Researcher: The target is the bacterial endoribonuclease YbeY: MNSETFTITNKTKGALPSVPFAKIKDIAMGKGYSLSLVFIGERRSKKLNGSYRNKNKSTNVLSFTLDKKNGEIFITPAVVKKQTKKFGRNFQNLVAFLFIHGLMHLKGMDHGSTMERAEQKLRKQFGI

The starting binder is an antibody Fv, numbered sequentially along each chain: VH: QVQLVQSGAEVKKPGSSVKVSCKASGGNFIISSISWVRQAPGQGLEYLGYIALLLDKTRYNQKFKGRVTITADKSTSTAYMELSSLRSEDTAVYYCARGELYSGYFDYAAYWGQGTMVTVSS VL: DVVMTQSPLSLPVTLGQPASISCRSSQSLQDNETDSLLYWFQQRPGQSPRRLIYKASNLDSGVPDRFSGSGSGTDFTLKISRVEAEDVGVYYCMQWLSPPFTFGQGTKLEIK

Predicted structure:
């Protein structure tokens, strides 16, 4: 069961933001949870969003549950950079915010007060 | 309309390798997962592993680690399973099964290929 | 690995009568308060497996409503309210808790 439990892959040309992704992931999901975080370009994000094409919203973060102990999160930095004003957060902070949001979805939490409280607690712990 | 069509039956000698193909049509191949499951004659189902095509991420049943390799060719919408160092107990029907992505979750083994008989005899 | 144990392994049934197949897992399959990661498959003679039930109790599209699934945690049941000739085959439970995904041994349903 023990496998590499966190990987980050940057498929963009930009530098990765300075966010403690591994620590956030371990607190949110546990050290035994295997997570792959991938930074992708807008073209790749559009392809991924095509799987949700019967819905009206794209997202700057996409989460995929492979099984109870394995998940994937995709973040599109170019989209996030365009949304900093809308969210009132700088780029690095918004990436962390969206990463935490993605983790809550991987935990199987539905949108609601329980998810919002868990999200806010984790964000407060990391100053996000 | 999702279909999985597998390559034909094979007869192999012990110690050799076999590579079974699974061609997918319908849906979006890039965002699916393809699992491999086998069934020895008169026996139950045994999971071999899967590939998540977007990331080329594979997971294997440790029973087969070192002997099984799962790959895919996105340009032809085809997944492959290769089993090496074949033994007589590897005689089985090999199935591919496709999980469809829905709202960030895979719907496992919703569609199955027709199966590929692999016979290992000396 | 999560061990899945089915009973009975052989199930002769009279046409029109109910059938019940049990599946037990070596550890809880709960994903959350409501979902169990347990799946049921049917394999008719000479055919590929077909999924009948996902997440313990949800009937797949096109599956007759005489099939039902129940259970949570470690104990699960597949029921057929009135067995028909087309129901002959082997039934498997499977867990999707974590790799490797594992199947029960199978239950062969036959008409008496």

Where does it sit?

Modeller: Mainly along the target's Phe64 to Asp67 strand and the following loop, which carries Lys68. The heavy chain covers target Phe64, Thr65 and Leu66 and reaches the helix residues Leu48 and Tyr52, while the light chain meets target Asp67 to Lys69. All structures and outcomes here come from computation, not experiment.

Researcher: Heavy-chain Tyr108, in CDR-H3, rests against target Leu66 and hydrogen-bonds to its backbone. Is binding lost with Tyr108→Trp?

Modeller: Yes, predicted binding declines, and the variant has no reliable placement. Tryptophan is larger and lacks the hydroxyl, so it probably cannot reproduce that hydrogen bond.

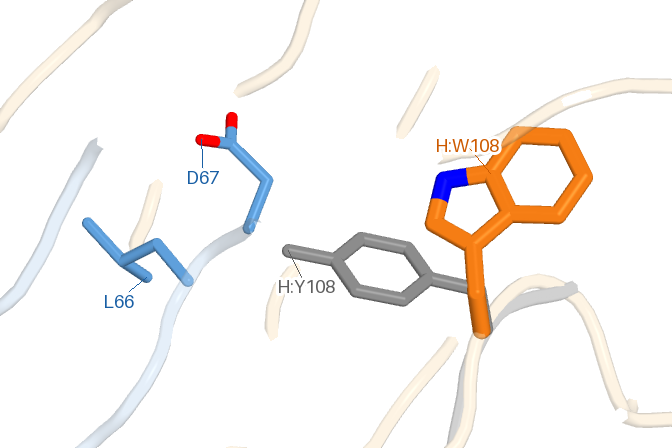
Heavy-chain Tyr108→Trp overlaid on the starting pose, with the old side chain gray, the new one orange, and target Leu66 and Asp67 blue. Here and below, any dashes link polar atoms that lie close in one sampled model; the text counts only contacts that most of the models share.

Researcher: In CDR-L1, light-chain Gln30 grazes target Lys68, while light-chain Asp31 makes a salt bridge and a backbone hydrogen bond with it. Does Gln30→Glu/Asp31→Tyr improve affinity?

Modeller: No, predicted affinity drops, and the new contacts are uncertain. Losing the salt bridge may contribute, but neither substitution can be blamed separately.

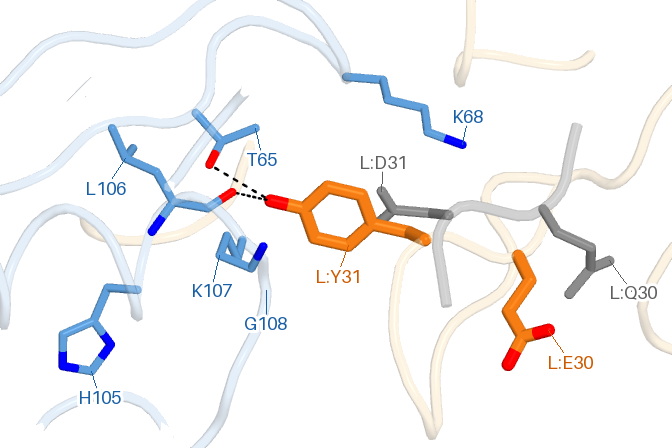
Light-chain Gln30→Glu/Asp31→Tyr with target Thr65, Lys68 and Lys107.

Researcher: Heavy-chain Leu101, in CDR-H3, lies against target Phe64, and light-chain Ser98, in CDR-L3, against target Lys69. In which direction does Leu101→Val/Ser98→Asp push binding?

Modeller: Downward in the prediction, with no dependable pose. Valine may be too short to cover the ring, or aspartate may be costly to bury even beside a lysine.

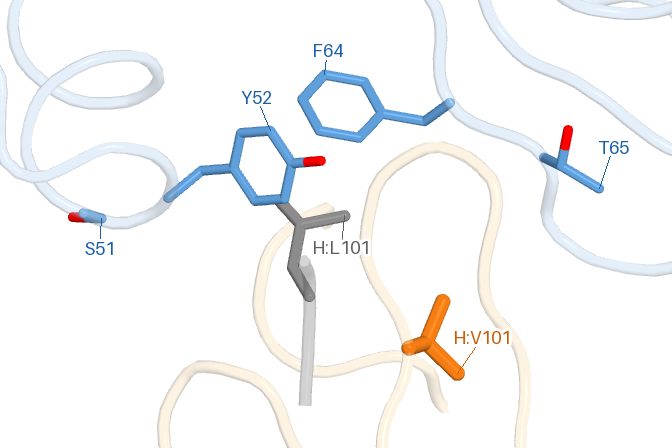
Heavy-chain Leu101→Val with target Tyr52, Phe64 and Thr65.

Researcher: Heavy-chain Asn28, in CDR-H1, has no consistent target contact. What is the impact of Asn28→Glu on binding strength?

Modeller: Computed binding strength decreases, and the pose becomes uncertain. The contacts do not explain this result.

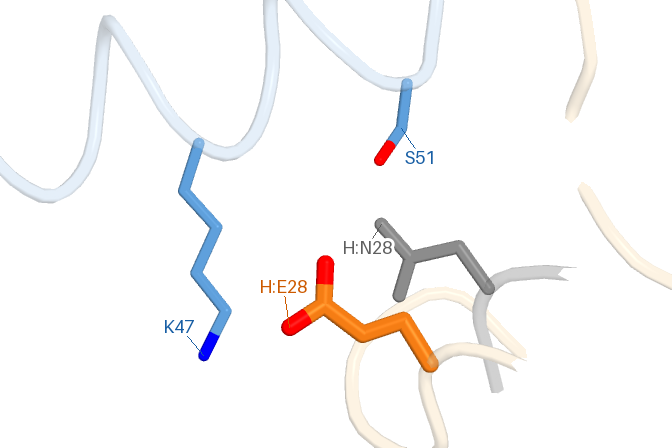
Heavy-chain Asn28→Glu with target Lys47 and Ser51.

Researcher: Light-chain Leu97, in CDR-L3, leans on target Lys68, and their backbones share a hydrogen bond. Would Leu97→Thr make binding worse or better?

Modeller: Better, as modelled, and this variant becomes the running best. Threonine keeps both interactions, so they do not explain the gain. A small, uncharged polar side chain may suit this charged loop better than leucine.

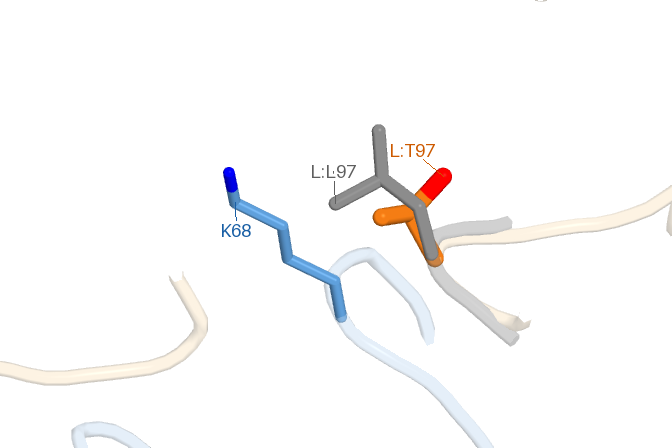
Light-chain Leu97→Thr with target Lys68.

Researcher: The backbone of heavy-chain Gly104, in CDR-H3, hydrogen-bonds to target Tyr52 and the backbone of target Thr65. Light-chain Gln30 now makes a backbone hydrogen bond to target Lys68. What is the effect of Gly104→Tyr/Gln30→Trp, briefly?

Modeller: Strongly negative in the prediction, with no trustworthy placement. Glycine probably lets the loop approach the strand more closely than tyrosine can, although the tryptophan could also be responsible.

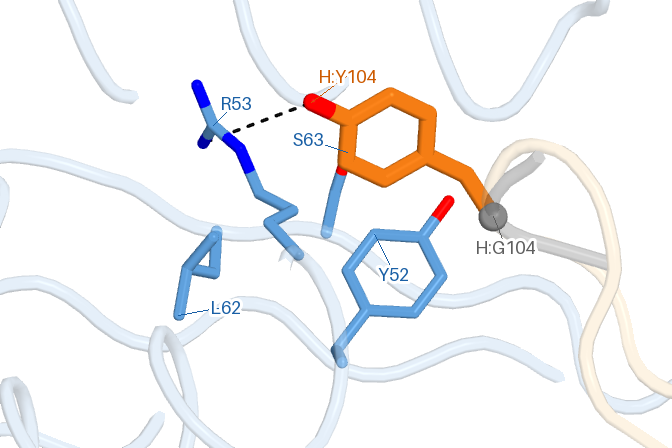
Heavy-chain Gly104→Tyr with target Tyr52, Arg53, Leu62 and Ser63.

Researcher: In the running best, heavy-chain Leu101 touches both Tyr52 and Phe64 of the target. Is binding lost with Leu101→Ile?

Modeller: Yes, predicted binding declines sharply, and no clear pose emerges. Isoleucine matches leucine in size but, like valine, branches next to the backbone, which may fit poorly against these rings.

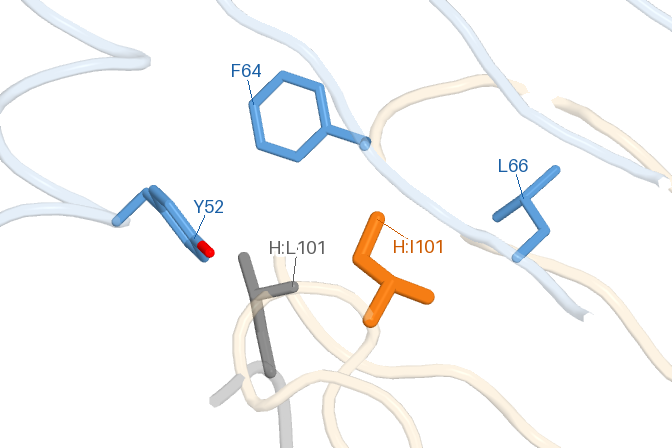
Heavy-chain Leu101→Ile with target Tyr52, Phe64 and Leu66.

Researcher: Against those same two rings, does heavy-chain Leu101→Trp improve affinity?

Modeller: No, computed affinity drops steeply, leaving the contacts unresolved. The indole is probably too bulky. With the isoleucine result, this suggests that shape matters here as well as hydrophobicity.

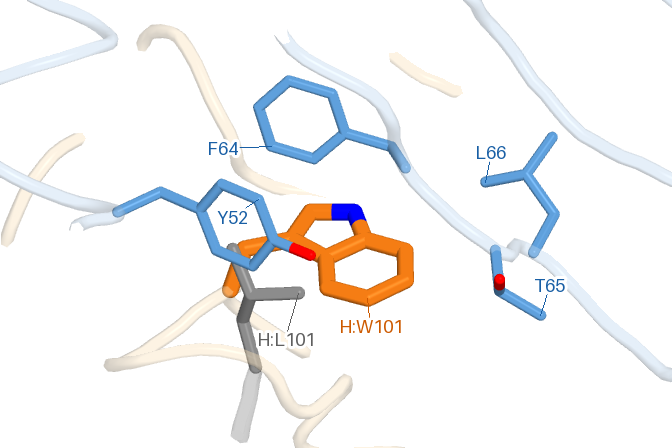
Heavy-chain Leu101→Trp with target Tyr52, Phe64, Thr65 and Leu66.

Researcher: Heavy-chain Ala52, in CDR-H2, only brushes target Leu66. Which way does Ala52→Leu push binding?

Modeller: Nowhere; predicted binding stays about level. The leucine does settle against target Leu66, but several binder residues already cover that side chain, so more packing may add little. The running best keeps alanine.

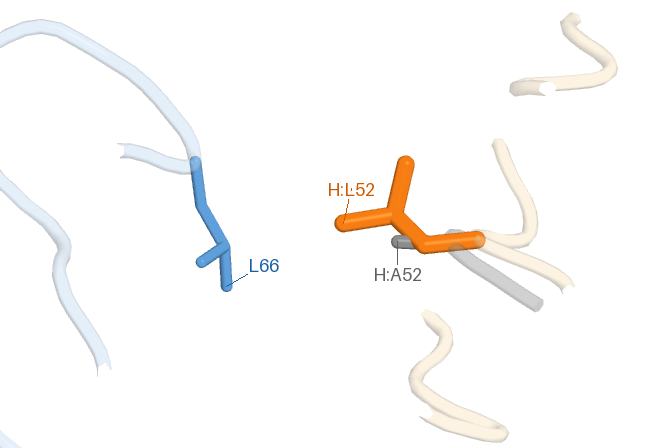
Heavy-chain Ala52→Leu with target Leu66.

Researcher: Also in CDR-H2, heavy-chain Tyr50 skims target Leu66 and Asp67, and heavy-chain Leu54 sits against target Leu48 and Phe64. Identify the impact of Tyr50→Phe/Leu54→Phe.

Modeller: Modelled binding strength decreases greatly, without a reliable pose. A rigid ring may crowd the space leucine fills, or the lost tyrosine hydroxyl may matter. This pair cannot separate the two.

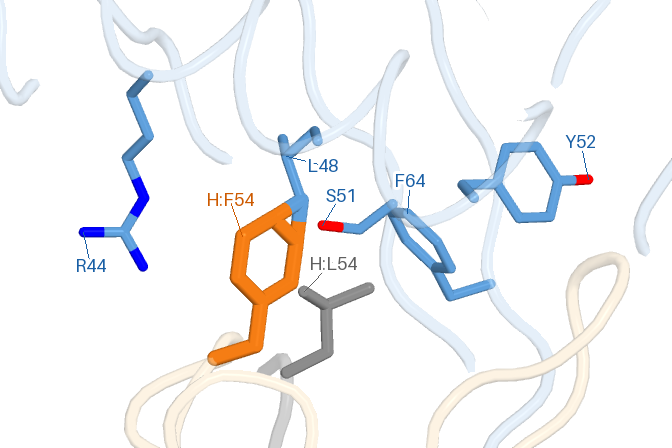
Heavy-chain Leu54→Phe with target Leu48, Tyr52 and Phe64.

Researcher: Light-chain Thr97 holds target Lys68 through packing and a backbone hydrogen bond. Would Thr97→Lys make binding worse or better?

Modeller: Much worse, by prediction, and the placement is uncertain. Unlike leucine or threonine, lysine brings a positive charge beside target Lys68, so repulsion is a plausible cause.

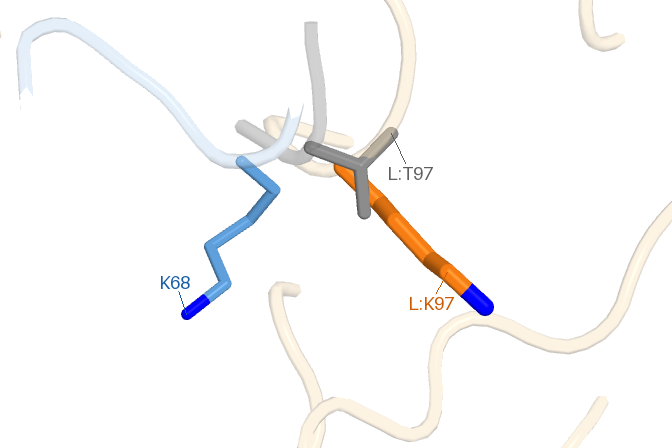
Light-chain Thr97→Lys with target Lys68.

Researcher: Heavy-chain Leu55, in CDR-H2, nestles among target Phe64, Leu66, Glu72 and Phe74. In brief, what is the effect of Leu55→Arg?

Modeller: Strongly negative, as computed, with no settled pose. Arginine could in principle pair with the glutamate, but burying its charge in this mostly hydrophobic patch probably costs more than that would return.

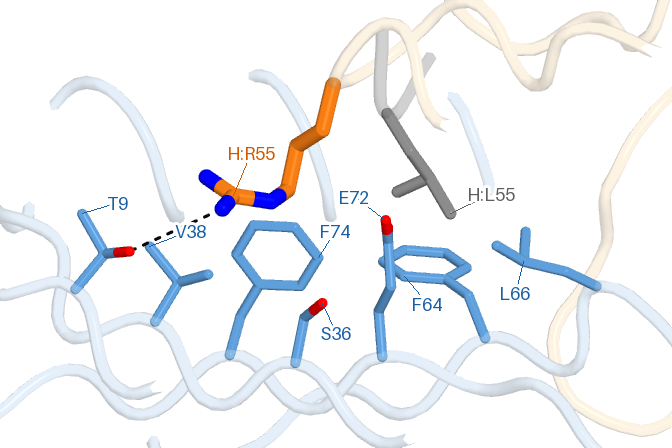
Heavy-chain Leu55→Arg with target Phe64, Leu66, Glu72 and Phe74.

Researcher: Heavy-chain Leu54 spans target Leu48 and Phe64. Is binding lost with Leu54→Ser?

Modeller: Yes, predicted binding declines severely, and the new contacts cannot be assigned. Small, polar serine probably gives up the hydrophobic packing across the target's helix and strand.

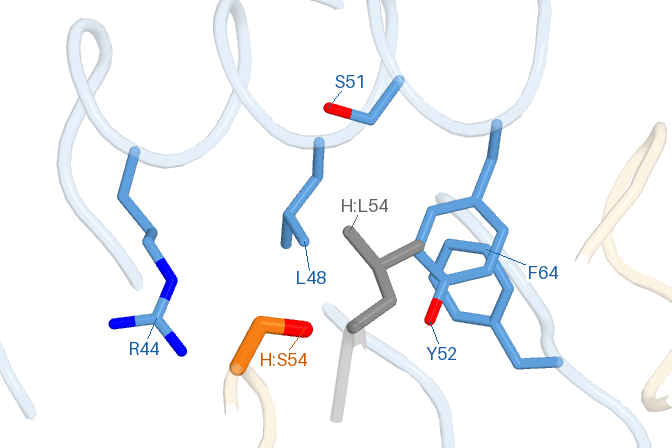
Heavy-chain Leu54→Ser with target Leu48, Tyr52 and Phe64.

Researcher: Heavy-chain Leu101 meets target Tyr52 and Phe64, while light-chain Trp96, in CDR-L3, lies on target Leu66 and Asp67. Does Leu101→Ile/Trp96→Ser improve affinity?

Modeller: No, expected affinity drops. Isoleucine still reaches both rings, while serine only grazes target Asp67 and Lys68, so lost tryptophan packing may contribute. Yet the decline is smaller than with isoleucine alone. The contacts do not explain that, and it makes the argument about branching tentative.

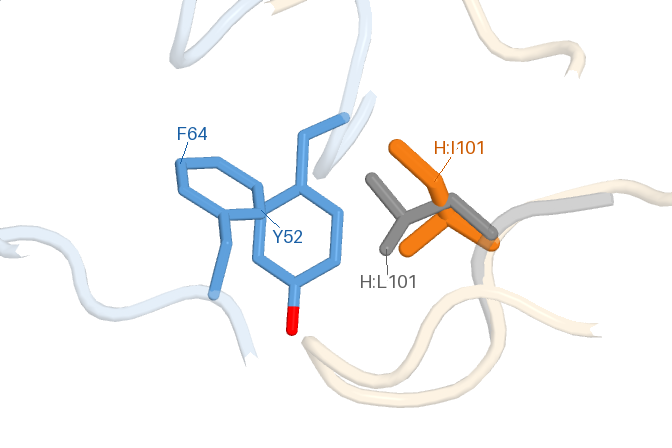
Heavy-chain Leu101→Ile with target Tyr52 and Phe64.

Researcher: In CDR-H3, heavy-chain Ser103 lightly touches target Tyr52, and heavy-chain Tyr105 rests on target Thr65. In which direction does Ser103→Asn/Tyr105→Met push binding?

Modeller: Upward in the prediction, and both substitutions join the running best. Asparagine still only brushes target Tyr52, and methionine keeps the contact with target Thr65. Its flexible chain may fit more easily than a ring, but the contacts reveal no cause, and neither substitution earns the credit alone.

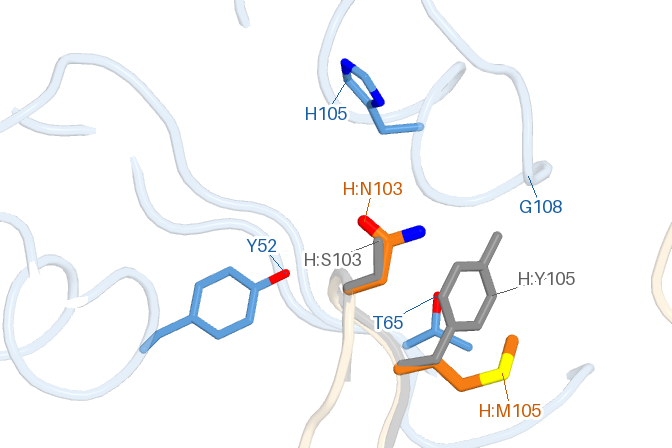
Heavy-chain Ser103→Asn/Tyr105→Met with target Tyr52, Thr65, His105 and Gly108.

Researcher: In this running best, light-chain Asp31 has only a glancing contact with target Lys68. What is the impact of Asp31→Phe on binding strength?

Modeller: Predicted binding strength increases greatly, making this the running best. The ring lies against target Thr65, Lys68, Lys107 and Gly108, and neighbouring light-chain Asn32 gains a hydrogen bond to the backbone of target Gly108. Lysines have long hydrocarbon stems, which probably offer a nonpolar surface that aspartate leaves unused. The earlier tyrosine here carries an extra hydroxyl, comes with light-chain Gln30→Glu and replaces an aspartate still in a salt bridge; any of these might explain its different outcome.

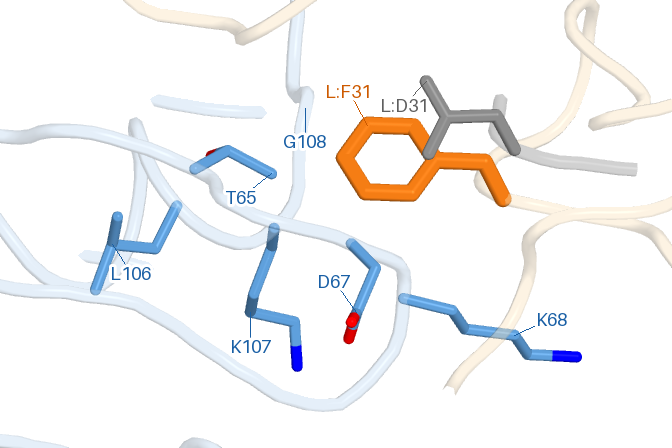
Light-chain Asp31→Phe with target Thr65, Lys68, Lys107 and Gly108.

Researcher: Heavy-chain Asn103 just reaches target Tyr52. Would Asn103→Phe make binding worse or better?

Modeller: Worse, as modelled, so asparagine stays. Phenylalanine makes the same marginal contact, and probably leaves a hydrophobic ring exposed with no packing to compensate.

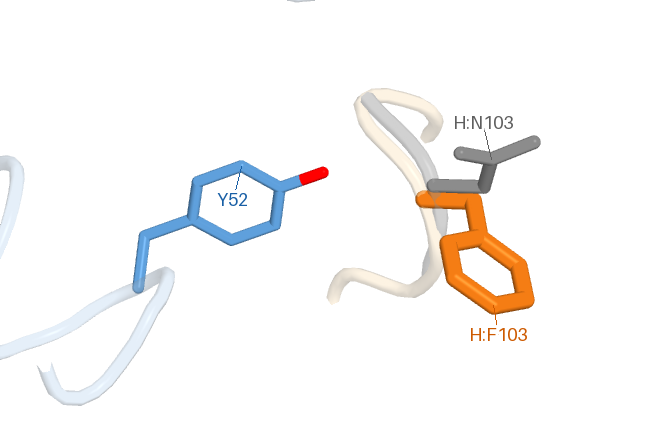
Heavy-chain Asn103→Phe with target Tyr52.

Researcher: Which design is best overall?

Modeller: The one carrying heavy-chain Ser103→Asn/Tyr105→Met and light-chain Asp31→Phe/Leu97→Thr. It is predicted to bind far better than the start, with a confidently modelled interface: VH: QVQLVQSGAEVKKPGSSVKVSCKASGGNFIISSISWVRQAPGQGLEYLGYIALLLDKTRYNQKFKGRVTITADKSTSTAYMELSSLRSEDTAVYYCARGELYNGMFDYAAYWGQGTMVTVSS VL: DVVMTQSPLSLPVTLGQPASISCRSSQSLQFNETDSLLYWFQQRPGQSPRRLIYKASNLDSGVPDRFSGSGSGTDFTLKISRVEAEDVGVYYCMQWTSPPFTFGQGTKLEIK

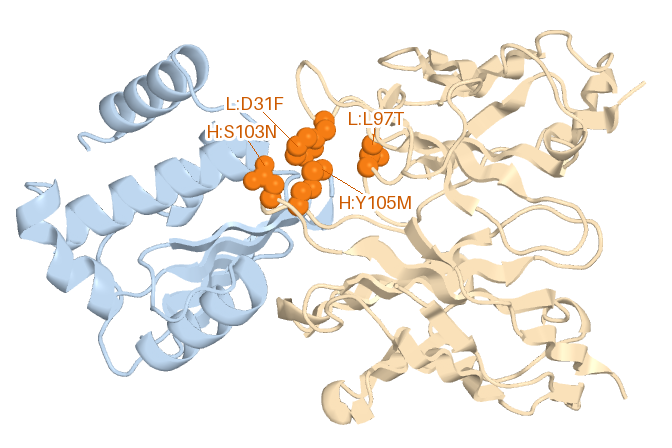
The whole final complex, with the target pale blue, the binder pale orange and the side chains that differ from the start as orange spheres.

Researcher: What does this target want from a binder?

Modeller: The predictions favor leucines at heavy-chain 54, 55 and 101, covering the hydrophobic surface formed by target Leu48, Tyr52, Phe64, Leu66 and Phe74. They also favor keeping the hydrogen bonds to the target's backbone: heavy-chain Gly104 and Phe106 to target Thr65, heavy-chain Tyr108 to target Leu66, and light-chain Thr97 to target Lys68. Around that lysine, they prefer phenylalanine at light-chain 31 and small, uncharged threonine at light-chain 97, with light-chain Trp96 retained against target Asp67. Heavy-chain Asn103 and Met105 are supported as a pair.

They disfavor positive charge at heavy-chain 55 or light-chain 97, a small polar residue at heavy-chain 54, and larger rings at heavy-chain 101, 103 or 108. Even isoleucine for heavy-chain Leu101 is costly, and extra packing at heavy-chain 52 brings no clear gain. Added hydrophobic surface is expected to help where its shape fits and it reaches a part of the target that the binder leaves uncovered.